A nanobody against a molybdopterin synthase sulfur carrier subunit

The target was the molybdopterin synthase sulfur carrier subunit from Bacteroidota.

Target sequence: MQIVTVNILFFGITKDLAGKQRMQMQLPAKSTVADFKKALYHAHPALISMNSMAVAVNSEYAFDDQLIEENDEIALIPPVSGG

Starting nanobody, numbered sequentially along its chain: QVQLVESGGGSVQAGGSLRLSCAASGNISYVVLMGWFRQAPGKEREGVAALIVSSGKTYYADSVKGRFTVSLDNAKNTVYLQMNSLKPEDTALYYCAALTLVDGDIPDPGQPPSYWGQGTQVTVSA

Co-folded model of the target and the binder:
Amino acid sequence: MQIVTVNILFFGITKDLAGKQRMQMQLPAKSTVADFKKALYHAHPALISMNSMAVAVNSEYAFDDQLIEENDEIALIPPVSGG
Amino acid sequence: QVQLVESGGGSVQAGGSLRLSCAASGNISYVVLMGWFRQAPGKEREGVAALIVSSGKTYYADSVKGRFTVSLDNAKNTVYLQMNSLKPEDTALYYCAALTLVDGDIPDPGQPPSYWGQGTQVTVSA
């Protein structure tokens, strides 16, 4: 069982809520985006606001069941208002 | 800082069982992952079993799946490794580890801070 390290990037309101631009997290290999989000929200409850945020992995929108990999860059994408 | 205190190692015959314990203390709020790693003589350290603290979701090396169980007692901040059906190839120095979320900007992303116990020996004789 291997451990992977991912990079977390915060933009806009997510940077304001997190209080920083970057963090790192280690998770077991074969962890999913869903696992990552739950772990992050546990460590930073302010990010678990009532609206779930989309996640991008290496600049592409990711599904919750997508596996994370070593050195992935994971960005929290703030919601975009219409109009 | 996180401090980890391991116990439960020893010698056992093949087919036997042991239970390892690892009590965590200190500032554990940023701990994301707790788990067990092992290193046999002449081999690289390998991950054996781990759980994500927030969800309780568990992960196992293929070589131990079905035989080992990792669990967490949140009230005691203690992670356990129940090792059943032990084999001689399970002989190793077993380490408890706590891996944390790293706070701040890192220009060259290195490993986040991690905390390790001193290790407890498990010896399985044929």
């Amino acid at each position: 069982m291997q451990i992977v390290t991912v990079n977390i990037l915060f933009f806009g309101i997510t940077k304001d809520l997190a209080g920083k631009q970057r963090m790192q997290m280690q998770l077991p290999a074969k962890s999913t985006v869903a696992d990552f989000k739950k772990a992050l929200y546990h460590a930073h409850p302010a990010l678990i606001s009532m609206n779930s945020m989309a996640v991008a992995v290496n600049s592409e929108y990711a599904f919750d069941d997508q596996l994370i990999e070593e050195n992935d860059e994971i960005a929290l994408i703030p919601p975009v208002s219409g109009g | 800082q996180v401090q980890l205190v391991e116990s439960g190692g020893g010698s056992v015959q093949a087919g036997g069982s042991l239970r390892l314990s690892c009590a965590a203390s200190g500032n554990i709020s940023y701990v994301v992952l707790m788990g067990w790693f092992r290193q046999a003589p002449g081999k690289e350290r390998e991950g054996v079993a781990a759980l994500i603290v927030s969800s309780g979701k568990t992960y196992y090396a293929d070589s131990v799946k079905g035989r080992f169980t990792v669990s967490l007692d949140n009230a005691k901040n203690t992670v356990y490794l129940q090792m059943n059906s032990l084999k001689p190839e399970d002989t190793a120095l077993y380490y408890c580890a706590a891996l944390t979320l790293v706070d701040g900007d890192i220009p060259d992303p290195g490993q986040p801070p991690s905390y390790w116990g001193q290790g407890t020996q498990v010896t399985v004789s044929a």

All structures and outcomes here were computed, and no affinity was measured.

The first step combined V32L, Y59G, Q111M and P112R. The binder's V32 lay against target M25, while its Y59 rested on target P28 and hydrogen-bonded to S31 and D35. Binder Q111 and P112 only grazed target Q26. The variant scored far below the starting design and was dropped. It could not be placed reliably on the target. Losing the tyrosine was a plausible cause, but the mutations were not separated.

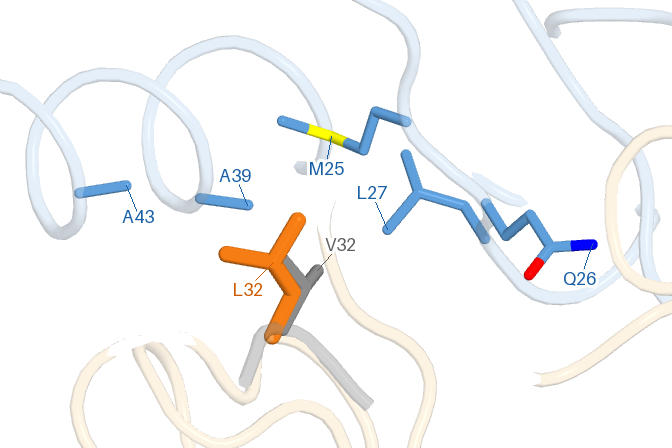
V32L, overlaid on the earlier pose near target M25, A39 and A43, with the old side chain gray, the new one orange and target residues blue. Each close-up shows one of several predicted models, with close polar atoms joined by dashes; the discussion ignores those that don't recur across predictions.

The second step was Y30G, in CDR1, where the tyrosine made only slight contact with target A43. It was predicted to improve binding and became the best design so far. The glycine still brushed A43, and binder S54 gained a contact with target K38. The ring had apparently contributed little, and removing it may have let the neighbouring loops settle against the target's helix.

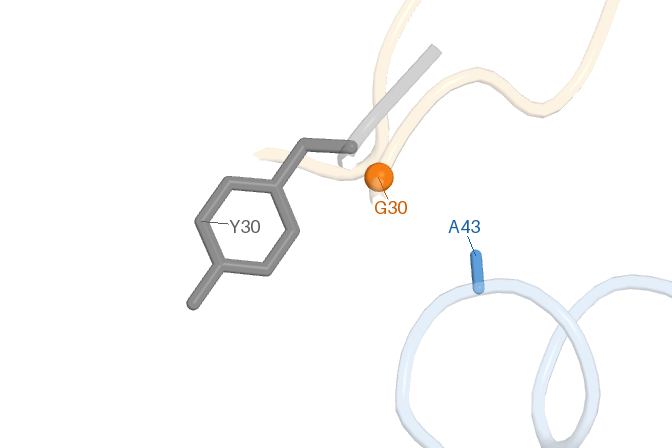
Y30G beside target A43.

Next came V53S, in CDR2, at a valine that skimmed target H42. The modelled interaction got much weaker, and the valine stayed. Serine skimmed H42 too. Binder D105 gained contacts with target Q21 and R22, but binder G47 lost its backbone hydrogen bond to target M1, and binder I52 left target L27. A polar side chain may have unsettled CDR2, though the local contacts did not explain so large a loss.

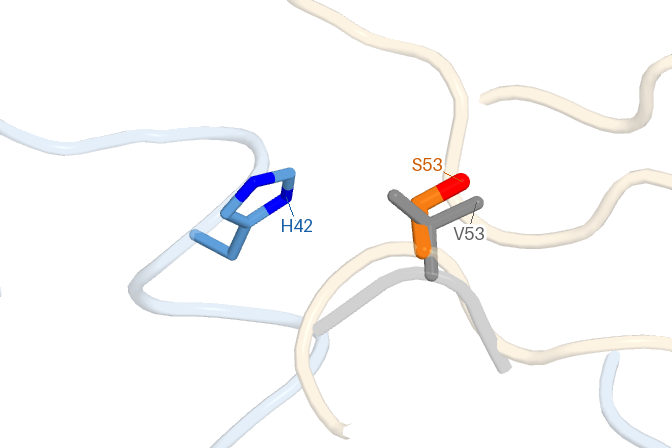
V53S beside target H42.

Y59W altered the CDR2 tyrosine that now lay against target M1, P28 and S31 and hydrogen-bonded to S31 and D35. This mutation was expected to hurt badly and was discarded. No dependable model of the complex emerged. Tryptophan is aromatic but bulkier and has no hydroxyl, which suggested that the site needed tyrosine's particular pairing of a ring with a polar tip.

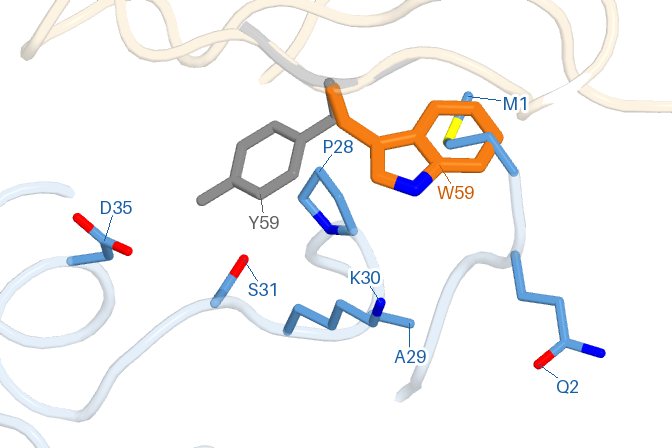
Y59W, overlaid on the earlier pose, with target M1, P28, S31 and D35.

In CDR3, T100L replaced a threonine that lightly touched target Q24. The result scored far below the best design so far, and its position on the target was uncertain, so it was set aside. Such a marginal contact offered no clear explanation.

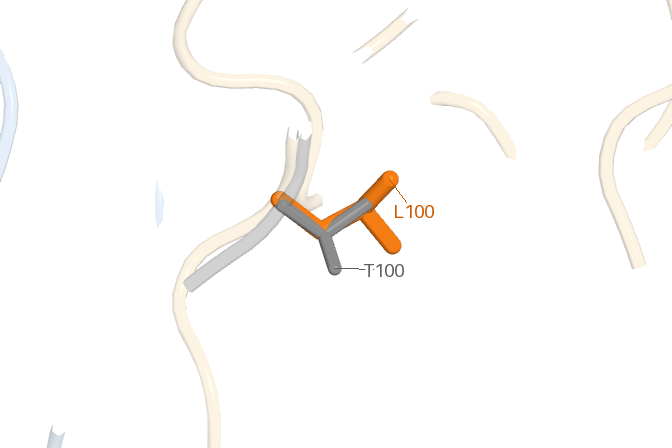
T100L, with no target residue close enough to be drawn.

The following step was L101Y. This CDR3 leucine sat among target M23, M25, L40, A43 and H44, a largely hydrophobic patch between a strand and a helix. The mutation was predicted to impair binding severely and was not kept. The variant had no trustworthy pose. The hollow was probably suited to an aliphatic side chain and too confined for a long, rigid ring ending in a hydroxyl.

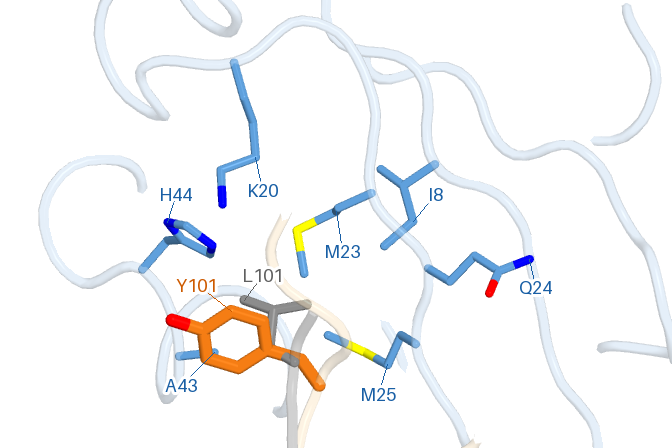
L101Y among target I8, M23, M25, A43 and H44.

L101Y was then combined with A50G, L99A and D105F. Besides the leucine in its hollow, these affected binder A50, against target M1, binder L99, against target Q26, and binder D105, at the edge of target K20 and R22. The set was predicted to be very harmful and was dropped. The binding arrangement again remained unresolved. L101Y alone had done as much, so little could be learned about its companions.

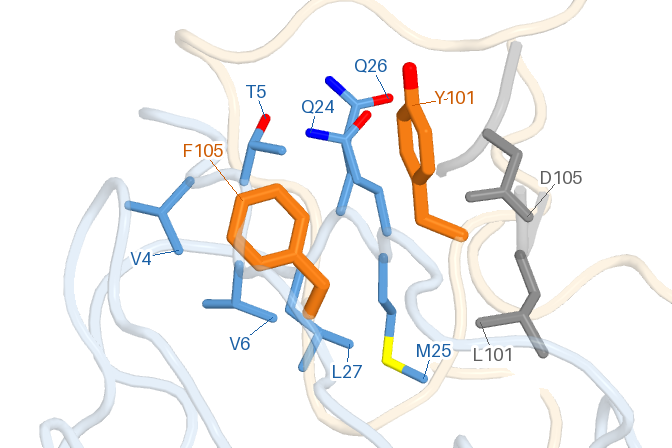
L101Y and D105F, overlaid on the earlier pose, with target Q24, M25, Q26 and L27 among the residues drawn.

Another step brought together I52Q, K57M, Y59I and V102E. Binder I52 touched target L27, P28 and D35, binder K57 formed a salt bridge with D35, and Y59 hydrogen-bonded to target S31 and D35. In CDR3, V102 paired its backbone with that of target Q24. The modelled interaction became far weaker, and the variant was abandoned. No convincing complex was found. Methionine and isoleucine could supply neither the charge nor the hydroxyl that had met D35, a likely cost, although no single mutation could be blamed.

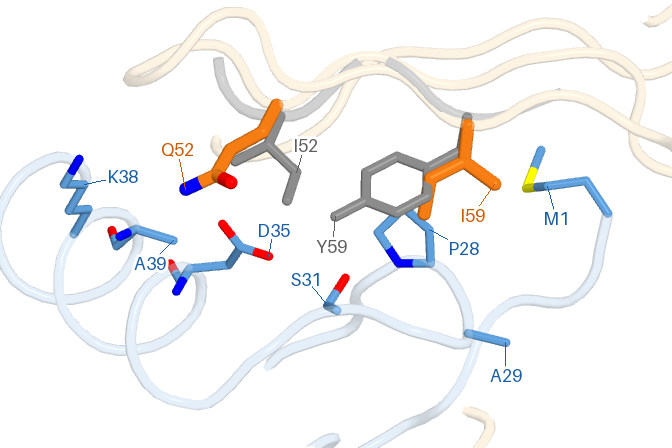
Y59I and I52Q, overlaid on the earlier pose, near target M1, P28, S31 and D35.

Y59L, V102I, G104N and P109A followed. Y59 held its usual place by target M1, P28, S31 and D35. The backbones of binder V102 and G104 were hydrogen-bonded to those of target Q24 and R22, respectively, while binder P109 had no lasting contact. This variant scored below the best design so far and was not retained. L59 kept only the contact with P28. I102 preserved its backbone bond and also leaned on Q24, N104 bonded to Q24 in place of R22, and A109 stayed clear of the target. The lost bonds at positions 59 and 104 may have outweighed the gains.

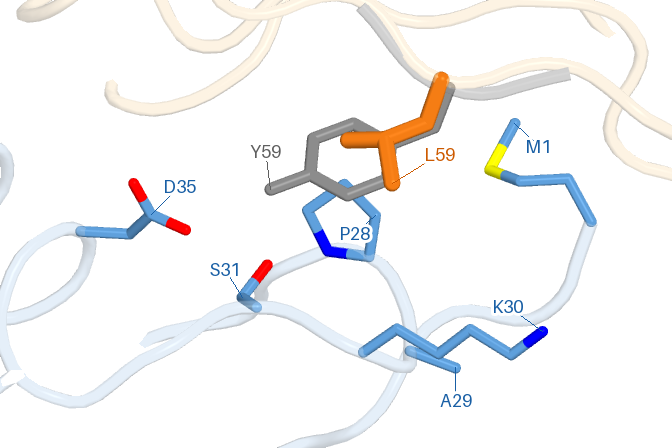
Y59L with target M1, P28, S31 and D35.

The next step was G104L alone, at the glycine whose backbone paired with target R22. It was predicted to improve binding greatly and gave a new best design so far. Leucine kept the pairing, made a further hydrogen bond from its backbone to R22, and laid its side chain along target R22, M23 and Q24. Binder D105 now touched target Q21 and bonded to the backbone of R22, while the backbone of binder P113 bonded to target Q26 as P112 drew away. Leucine probably covered the nonpolar stems of the strand's side chains and steadied a loop that glycine had left flexible.

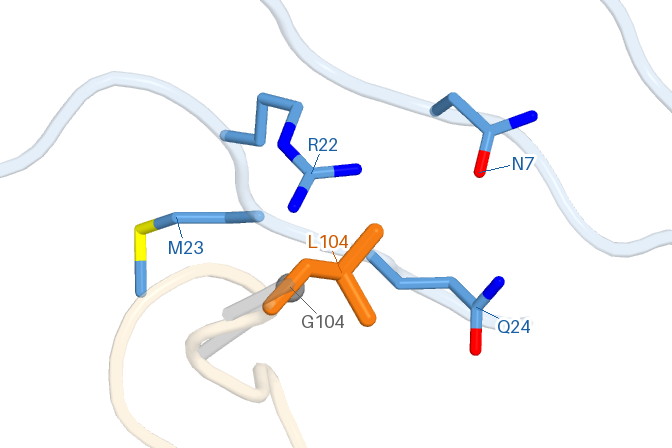
G104L with target N7, R22, M23 and Q24.

V32A shortened the CDR1 valine that lay against target M25. The mutation was expected to hurt considerably and was not carried forward from this step. Alanine still reached M25, binder V53 moved against target H42, and binder S54 bonded to the backbone of target K38. These contacts did not account for the loss.

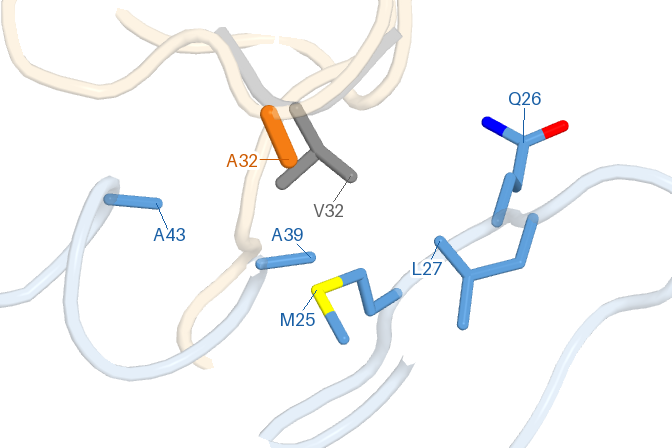
V32A near target M25, L27, A39 and A43.

V32A was then tried with I52L, L99F and T100K. Binder V32 lay against target M25, I52 against target L27, P28 and D35, and L99 against target I3 and Q26, while T100 grazed target Q24 and M25. The modelled interaction got stronger, and all four mutations entered the best design so far. A32 now only brushed target A39 and A43, L52 kept P28 and D35, F99 rested on Q26, and K100 grazed Q24. Binder V53 closed on target H42, and binder P113 lost its bond to Q26. The contacts showed no obvious source for the gain. Since V32A alone had scored so poorly, its effect seemed to depend on its neighbours.

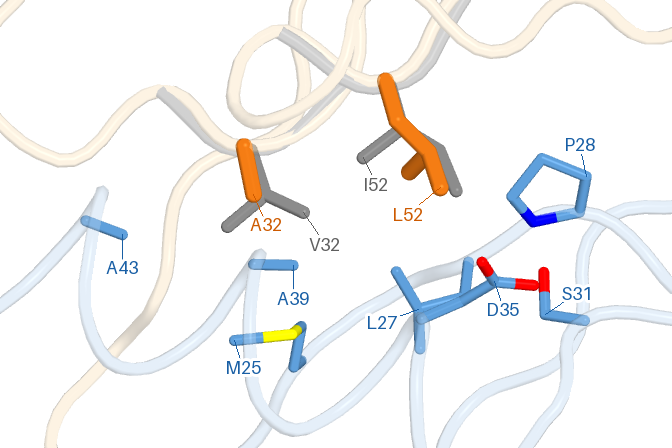
I52L and V32A near target M25, L27, P28, D35, A39 and A43.

The next mutations were L33V, V53Y, Y59V and F99N. Binder L33 sat against target I3, L27 and P28, V53 against target H42, and F99 against target Q26, while Y59 still bonded to target S31 and D35. The combination was predicted to impair binding sharply and was rejected. The model could not settle on a pose. This agreed with every earlier replacement of Y59, although the other mutations may have contributed.

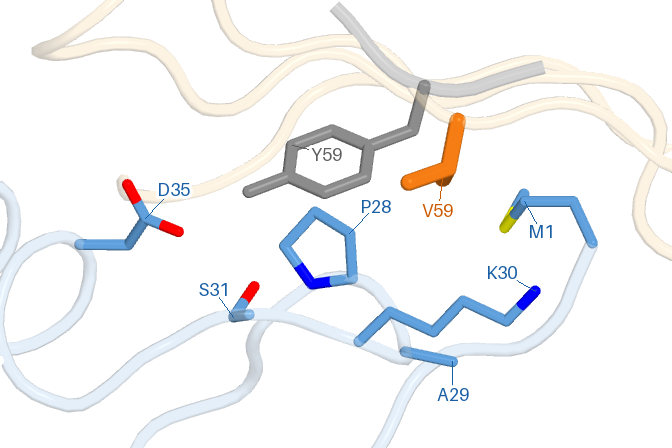
Y59V with target M1, P28, S31 and D35.

A further step joined I28T and V53A to two reversions, A32V and F99L. Binder I28 had no steady partner, A32 brushed target A39 and A43, V53 touched target H42, and F99 touched target Q26. The variant scored level with the best design so far, which stayed in place. V32 returned to target M25, L99 kept Q26, A53 only skimmed H42, and T28 remained out of contact. Binder A61 and D105 gained target M1 and K20, respectively, while binder L33 and V102 lost side-chain contact with target L27 and Q24. Neither A32 nor F99 appeared essential in this setting. The tolerance of alanine at position 53 hinted that serine's polarity had mattered more than its size.

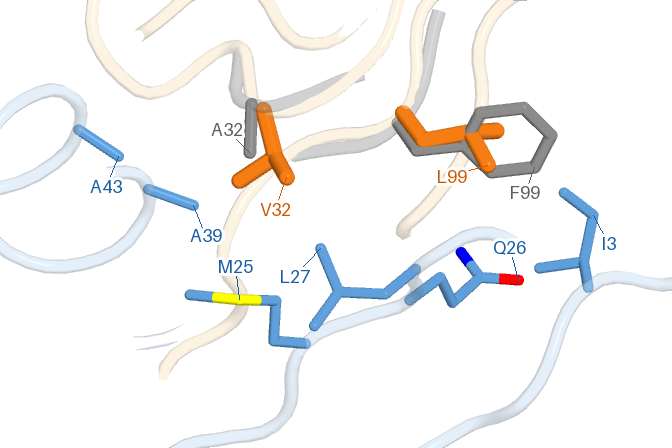
A32V and F99L near target I3, M25, Q26, A39 and A43.

I28T was also tried with L33A, P113D and S114A. Binder I28 was out of contact, L33 lay against target I3, L27 and P28, and P113 and S114 grazed target Q26. The set was predicted to be harmless but no improvement, and was not adopted. A33 barely reached Q26 and P28, and contacts at the other mutated sites were unchanged. Binder F99 gained target I3 and binder D105 gained target K20, while V102 lost side-chain contact with target Q24. The phenylalanine may have partly made up for the missing leucine.

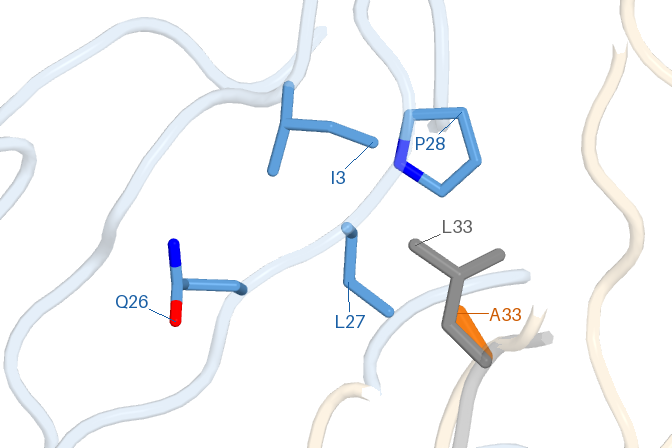
L33A with target I3, Q26, L27 and P28.

G110D placed a charge at a CDR3 position with no persistent target contact. The modelled interaction was essentially unchanged, and the glycine was retained. Aspartate found no partner on the target either, which probably explained the indifference.

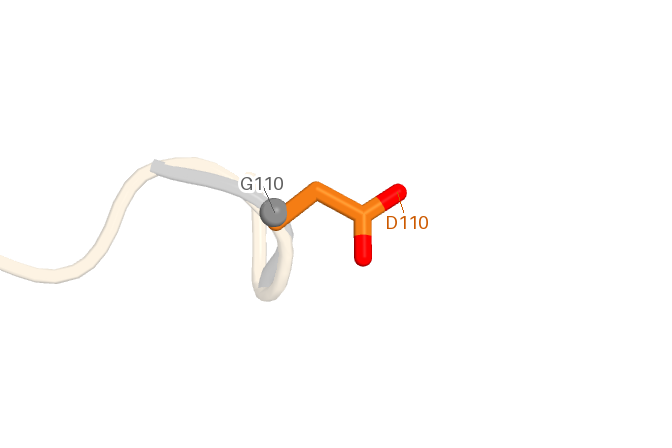
G110D, with no target residue close enough to be drawn.

Then came G30I, L33F, L52Q and L101M. Binder G30 brushed target A43, L33 touched target I3, L27 and P28, L52 touched target P28 and D35, and L101 filled its hollow by target M23, M25 and L40. The variant scored far below the best design so far and was dropped. M101 kept the leucine's partners and F33 added target Q26, but I30 lost A43, and Q52 traded P28 for a hydrogen bond to the backbone of D35. Binder S54 bonded to the backbone of target K38, while binder V53 and V102 lost side-chain contact with target H42 and Q24. Renewed bulk at position 30 or polarity at 52 may have been responsible, but neither was isolated.

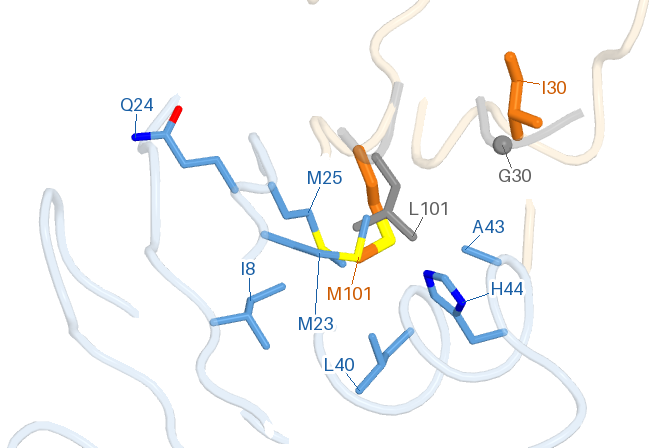
L101M and G30I with target M23, M25, L40, A43 and H44.

The best design overall carried Y30G, V32A, I52L, L99F, T100K and G104L. It scored far above the starting nanobody, with a confidently modelled interface.

Final sequence: QVQLVESGGGSVQAGGSLRLSCAASGNISGVALMGWFRQAPGKEREGVAALLVSSGKTYYADSVKGRFTVSLDNAKNTVYLQMNSLKPEDTALYYCAAFKLVDLDIPDPGQPPSYWGQGTQVTVSA

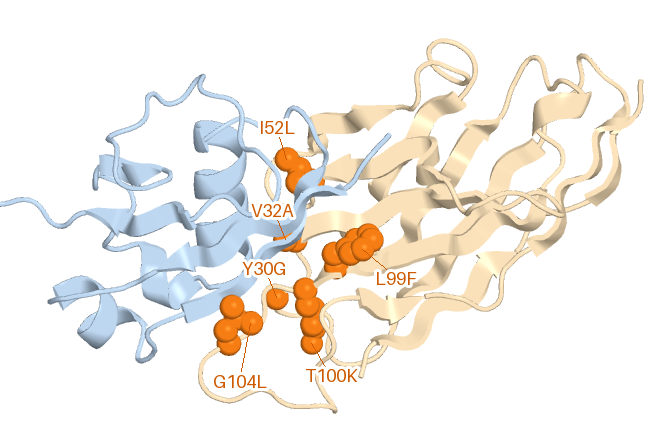
The final complex, with the target pale blue, the binder pale orange and the side chains that differ from the start as orange spheres.

Against this target, the predictions favored a CDR3 running along the strand at target R22 to Q24, held by backbone hydrogen bonds from binder positions 102 and 104. Leucine at 104, covering that strand, gave the largest predicted gain. Binder L101 suited the hollow formed by target M23, M25, L40, A43 and H44, and binder D103 supplied a salt bridge to target K20.

Around target P28, S31 and D35, the predictions favored tyrosine at binder position 59, with lysine at 57 meeting the aspartate and an aliphatic residue at 52. A modest nonpolar side chain at 53 suited target H42, and glycine was preferred to tyrosine at 30. Binder L33, F37 and A50 added nonpolar contacts near target M1 and I3, though position 33 tolerated alanine in one combination.

The changes to avoid, by these predictions, were any tested replacement of Y59, tyrosine at 101, serine at 53 and leucine at 100. Alanine at 32 scored well only alongside other mutations, so such combinations were best judged as a whole.